Biochemist: A leucine on a loop of our target, Acinetobacter S-adenosylhomocysteine hydrolase, meets three helices of an 83-residue minibinder.

The target sequence is MNIATRMKISVANSRNNVFLSKDFMKMGSESQVRMGLQELICEKRVLRISKGVYVRAKESRLTGKVVPVNGLETVKEAINRLGYQIKESQSIKNYNSKISTQVPTGRTIAINKCSKRKFRYDNIEIFLVYY

The starting binder is SKEEEKQKKLLKAIVKLLIKYGALKSEKDLKDPENRKMANALFAELYLPGYGEKEAIKLLSKNISKKKLEKFNKELREIAKQQ

This is the structural model for those sequences.
Amino acid sequence: MNIATRMKISVANSRNNVFLSKDFMKMGSESQVRMGLQELICEKRVLRISKGVYVRAKESRLTGKVVPVNGLETVKEAINRLGYQIKESQSIKNYNSKISTQVPTGRTIAINKCSKRKFRYDNIEIFLVYY
Amino acid sequence: SKEEEKQKKLLKAIVKLLIKYGALKSEKDLKDPENRKMANALFAELYLPGYGEKEAIKLLSKNISKKKLEKFNKELREIAKQQ
Repeated sequence: MNIATRMKISVANSRNNVFLSKDFMKMGSESQVRMGLQELICEKRVLRISKGVYVRAKESRLTGKVVPVNGLETVKEAINRLGYQIKESQSIKNYNSKISTQVPTGRTIAINKCSKRKFRYDNIEIFLVYY
Repeated sequence: SKEEEKQKKLLKAIVKLLIKYGALKSEKDLKDPENRKMANALFAELYLPGYGEKEAIKLLSKNISKKKLEKFNKELREIAKQQ
């Protein structure tokens, strides 16, 4: 069975929405793993949102864009998977508790340490800031 | 700021489209929290794609007929491309 096929099966059977490229290195060479990830991207099964960080993707029924399966929440899962702690903003808490109908509009996520890592999808950059 | 102006412009475009397809009579209908939820869910999906899709589809289905929804989504996608 070729490496790309093994990777596709692994992603399809996984309950996780975050996939690190290093998690696939046991299956083959770096170039084979990179090719398999490219195939998954072409099939719209995953998106690369940061260096070595991939997330389960979907095609939006409203916009037709290929996006993380749970949007920003999937990006937060990836940030947590990398060992960061996220400080949830009051605007998100207010929206989720229905105190406010104003959608959280910030593309900034506060984390517990300095990071130069960049996250993006669909030409949108998510900025990490140290609180 | 440029980002705040971009957000205001996007929200205005969404509200205008909702009025065009009869989901709102006018901007004054945003006094109703349920109408604000609809506009804000669409804003969330267009500004942070993949975040608001489920809520937006739910609320659109209640407020725009199935026959009109395909044309609405086509115009919504044109707005999304300009982001």

Structural biologist: That is the target's Leu62, contacted by the binder's Glu45, Ile57 and Leu76. All structures and outcomes here are computed, so experiments could show something different.

Biochemist: Is binding impaired by Ala56Gly, in the binder's fourth helix?

Structural biologist: Not at all; it's predicted to be enhanced. Either residue only grazes the target's Leu62. The binder's Leu42 now rests against that leucine, while its Arg77 draws back, so losing the methyl may let the helices settle differently. This becomes the working design, the reference for further mutants.

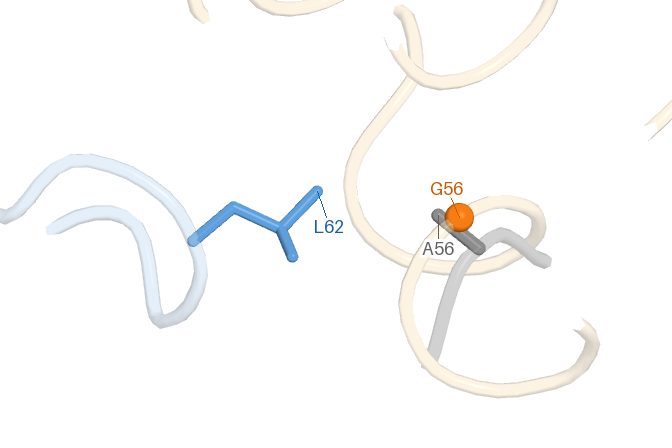
Ala56Gly beside the target's Leu62, with the old side chain gray, the new one orange and target residues blue. Only one of the repeated predictions is pictured each time, with dashes for its possible hydrogen bonds; the text counts only contacts that most of the models share.

Biochemist: Predict the outcome of Leu11Tyr, in the first helix, on complex formation.

Structural biologist: It's predicted to be essentially unaffected. Neither side chain makes lasting contact with the target, and leucine stays.

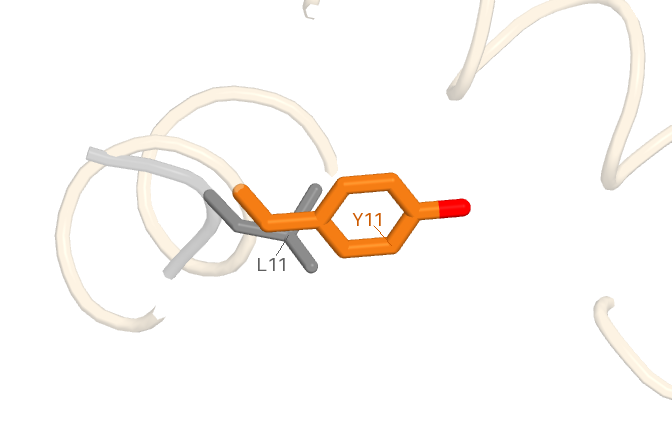
Leu11Tyr, with no target residue near enough to draw.

Biochemist: What does Leu76Ala in the fifth helix do to binding?

Structural biologist: Decline, and a large predicted one. The binder's leucine lies against the target's Leu62, which alanine scarcely reaches. Shortening it probably strips away hydrophobic cover, so we keep Leu76.

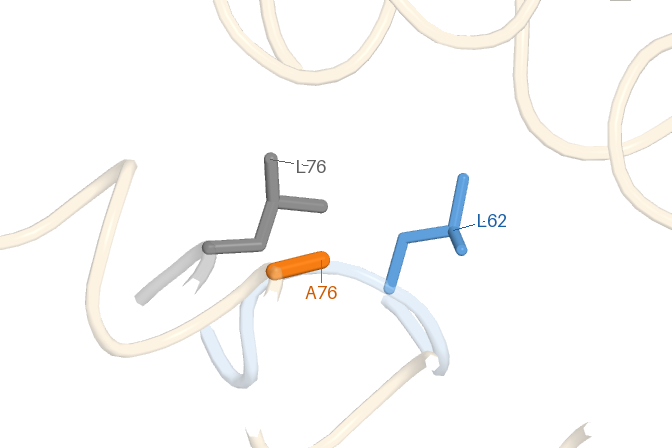
Leu76Ala beside the target's Leu62.

Biochemist: Is binding impaired by Glu45Tyr, in the third helix?

Structural biologist: Yes, severely, in the prediction. Glutamate hydrogen-bonds to the target's Ser60 and presses against Leu62. Tyrosine does both and also reaches Thr63, but the binder's Leu42 loses its contact with Leu62. The large ring may crowd its neighbours. Glutamate stays.

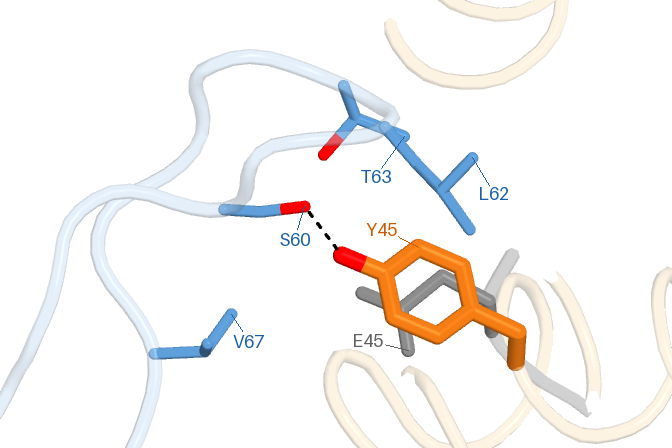
Glu45Tyr with the target's Ser60, Leu62, Thr63 and Val67.

Biochemist: What is the outlook for the complex with Glu45Gln?

Structural biologist: Its formation is predicted to be strongly disfavoured. Glutamine is about glutamate's size and still touches the target's Leu62, but the hydrogen bond to Ser60 disappears. That bond may matter, although tyrosine shows it isn't sufficient. We drop this mutant.

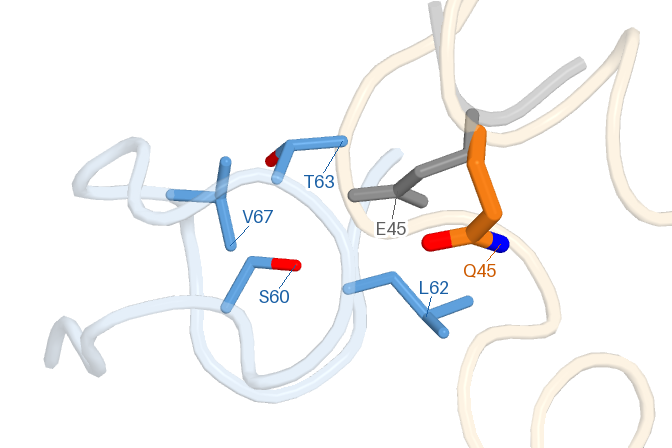
Glu45Gln with the target's Ser60, Leu62, Thr63 and Val67.

Biochemist: A verdict on Leu69Phe, in the fifth helix?

Structural biologist: Neutral, as modelled. Leucine has no persistent target contact, whereas phenylalanine reaches the target's Leu62. Meanwhile the binder's Arg77 loses a hydrogen bond to that residue's backbone, perhaps offsetting the gain. Leu69 remains.

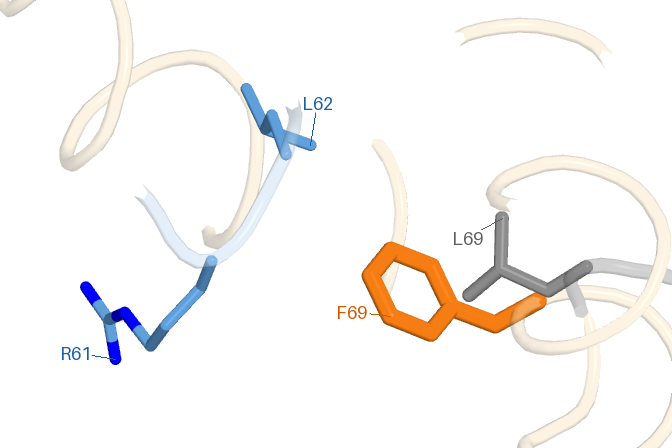
Leu69Phe near the target's Arg61 and Leu62.

Biochemist: Does Ile57Val, in the fourth helix, impair binding?

Structural biologist: No, predicted binding is enhanced. Both side chains sit against the target's Arg61 and Leu62, so the contacts don't explain it. Valine, one carbon smaller, may simply fit more comfortably. It joins Gly56 in the working design.

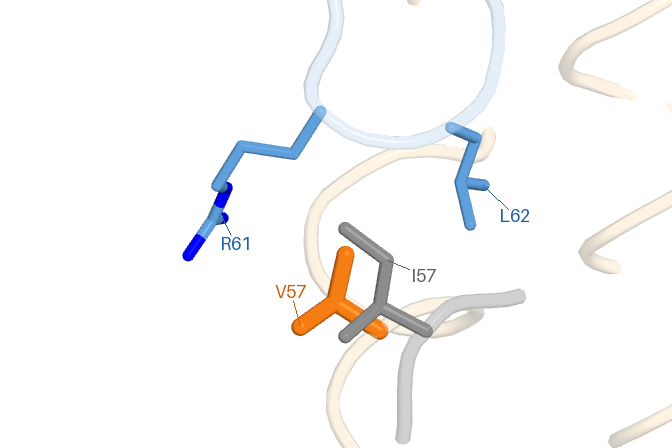
Ile57Val against the target's Arg61 and Leu62.

Biochemist: On that background, how should Leu11Tyr affect complex formation?

Structural biologist: It's predicted to make little difference. Tyrosine now reaches the target's Val103, where leucine has no stable contact, but this peripheral touch seems to add little. We retain leucine.

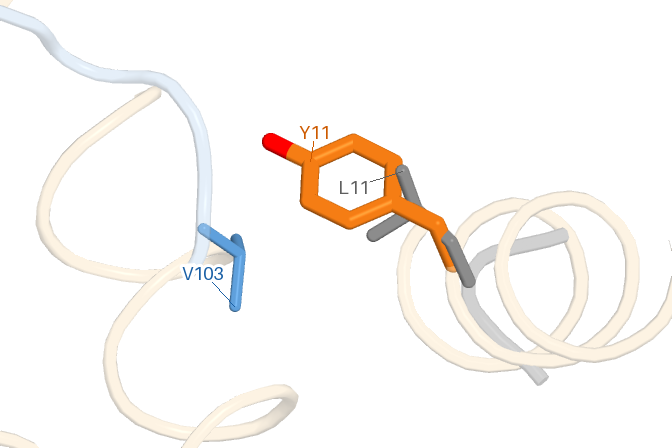
Leu11Tyr near the target's Val103.

Biochemist: Sum up the binding consequence of Glu45His.

Structural biologist: None, or nearly none, is predicted. Like glutamate, histidine hydrogen-bonds to the target's Ser60 and contacts Leu62. A negative charge therefore seems dispensable if a fairly compact side chain supplies that bond. With no clear gain, glutamate stays.

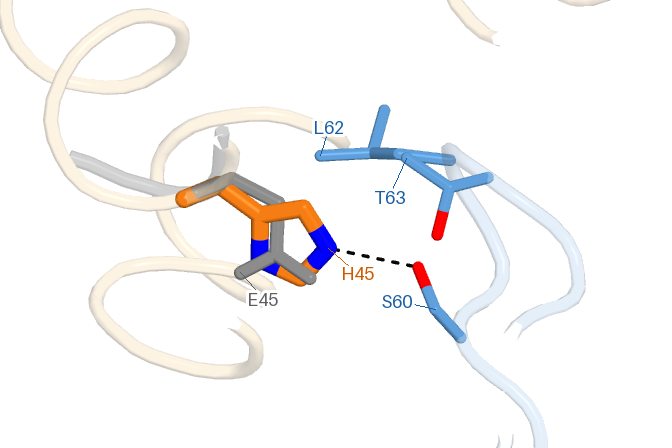
Glu45His with the target's Ser60, Leu62 and Thr63.

Biochemist: Is binding impaired by Gly50Met, in the loop after the third helix?

Structural biologist: Yes, it's predicted to suffer badly. Glycine only skims the target's Val67, Asn70 and Gly71. Methionine pushes against Lys58, Ser60, Val67 and Gly71, and the binder's Pro49 loses its backbone hydrogen bond to the target's Tyr121. Despite the added contacts, the bulk probably displaces the loop. We keep glycine.

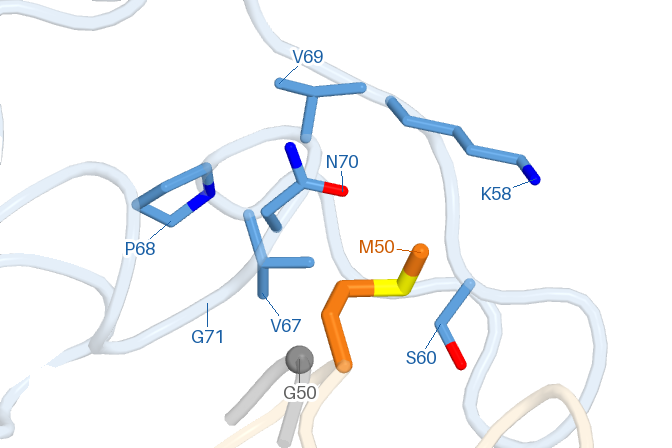
Gly50Met among target residues including Lys58, Ser60, Val67 and Gly71.

Biochemist: What do you predict for the complex with Leu46Ala, in the third helix?

Structural biologist: Formation is expected to be disfavoured. Leucine just brushes the target's Thr63, and alanine loses even that. The binder's Leu76 also slips off the target's Leu62, suggesting that Leu46 helps position the binder's helices. It stays.

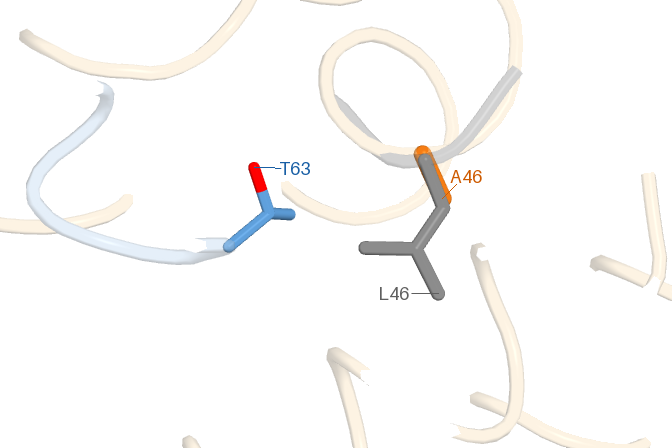
Leu46Ala near the target's Thr63.

Biochemist: And Leu46Gln?

Structural biologist: Decline, predicted to be steep. Glutamine grazes the target's Thr63 just as leucine does, so direct contact doesn't account for it. Taken with alanine, it suggests a need for hydrophobic bulk, perhaps for the binder's own packing. Leucine is retained.

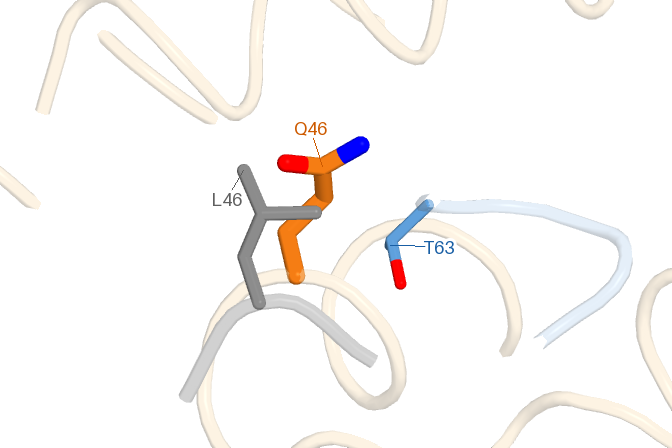
Leu46Gln near the target's Thr63.

Biochemist: Is binding impaired by Glu45Leu?

Structural biologist: Yes, heavily, by prediction. Leucine lies against the target's Leu62 and Thr63 but cannot hydrogen-bond to Ser60, and the binder's Glu53 loses a salt bridge to the target's Arg61. As with glutamine, nonpolar contact apparently can't replace the missing bond. Glu45 remains.

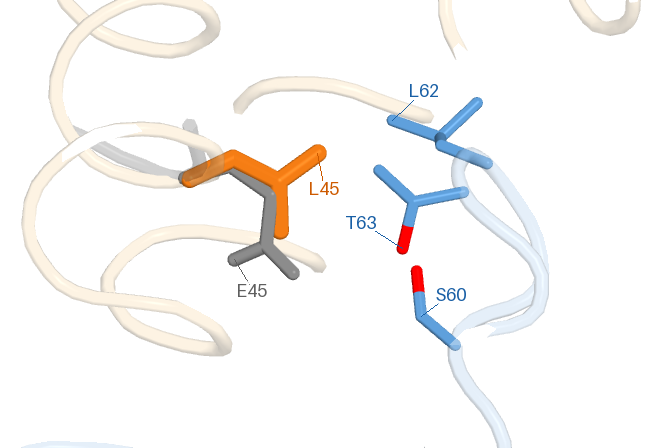
Glu45Leu with the target's Ser60, Leu62 and Thr63.

Biochemist: Predict how Tyr51Ser, at the start of the fourth helix, affects complex formation.

Structural biologist: It's predicted to be strongly favoured. Tyrosine leans on the target's Leu72 and Tyr95, whereas serine hydrogen-bonds to the Leu72 backbone. The binder's Gly50 also regains a main-chain hydrogen bond with the target's Gly71. The small hydroxyl side chain probably lets the two backbones approach closely. Ser51 enters the working design.

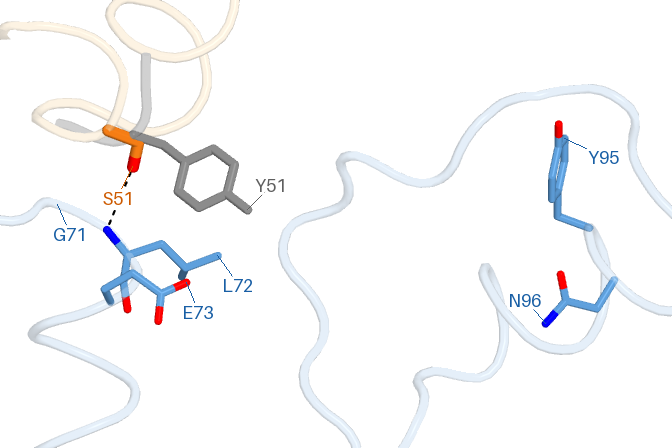
Tyr51Ser with target residues including Gly71, Leu72 and Tyr95.

Biochemist: Your a verdict on Asn73Asp, in the fifth helix?

Structural biologist: Unchanged, more or less, in predicted binding. Asparagine lies at the fringe of the target's Arg61 and Leu62, and aspartate makes no lasting contact, so its charge finds no partner in that arginine. Asparagine stays.

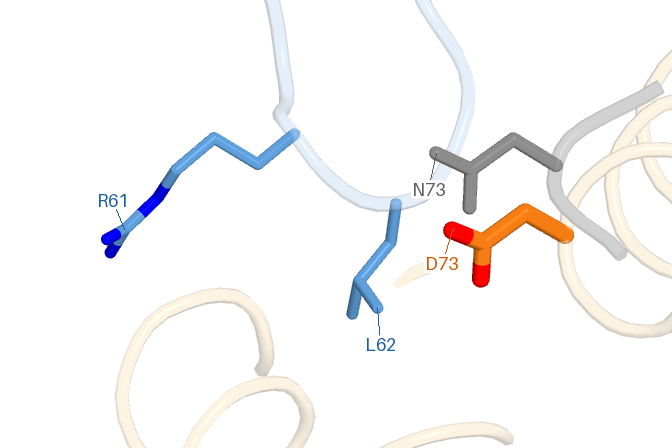
Asn73Asp near the target's Arg61 and Leu62.

Biochemist: Is binding impaired by Phe43Gln, in the third helix?

Structural biologist: Yes, predicted binding weakens. Phenylalanine rests on the target's Thr105, while glutamine only brushes Val103. The binder's Pro49 also loses packing against the target's Tyr121 and Asp122, and the backbone bond to Gly71 goes. The ring may steady the loop that follows, so we keep it.

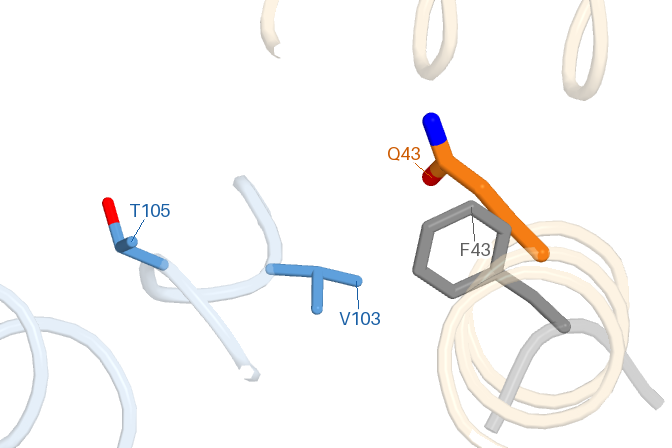
Phe43Gln with the target's Val103 and Thr105.

Biochemist: Which design comes out best overall?

Structural biologist: Tyr51Ser/Ala56Gly/Ile57Val, predicted to bind far better than the starting binder, with a confidently modelled interface.

Its sequence is SKEEEKQKKLLKAIVKLLIKYGALKSEKDLKDPENRKMANALFAELYLPGSGEKEGVKLLSKNISKKKLEKFNKELREIAKQQ

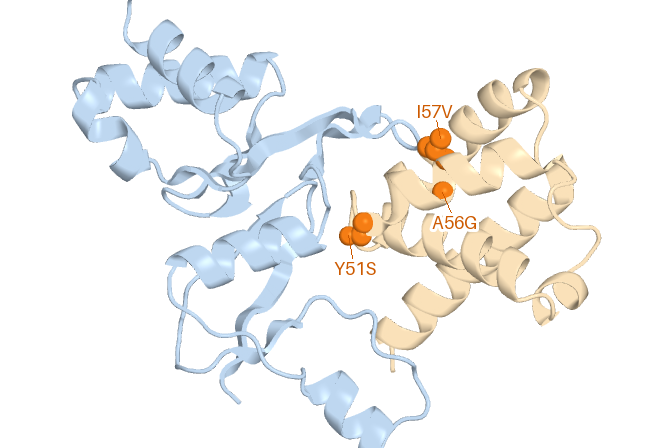
The final complex, with the target pale blue, the binder pale orange and the substituted side chains as orange spheres.

Biochemist: So what does this target want from a binder?

Structural biologist: The predictions favour hydrophobic cover for the target's Leu62, supplied by the binder's Leu42, Val57 and Leu76, with glycine at 56 and leucine at 46 close by. Binder position 45 seems to need a moderately sized side chain that hydrogen-bonds to the target's Ser60, either glutamate or histidine. The binder's Glu53 pairs with the target's Lys58 and Arg61, though no substitution tests it.

They also favour a close backbone fit, with the binder's Pro49, Gly50 and Ser51 hydrogen-bonding to the target's Tyr121, Gly71 and Leu72, respectively. Alongside, the binder's Phe43 covers the target's Thr105, and its Tyr47 and Leu48 meet Arg107.

On the binder, they argue against bulk at 50 or 51, against tyrosine, glutamine or leucine at 45, and against trading the large hydrophobic residues at 43, 46 and 76 for small or polar ones. Extra contacts from positions 11 and 69 bring no clear predicted gain.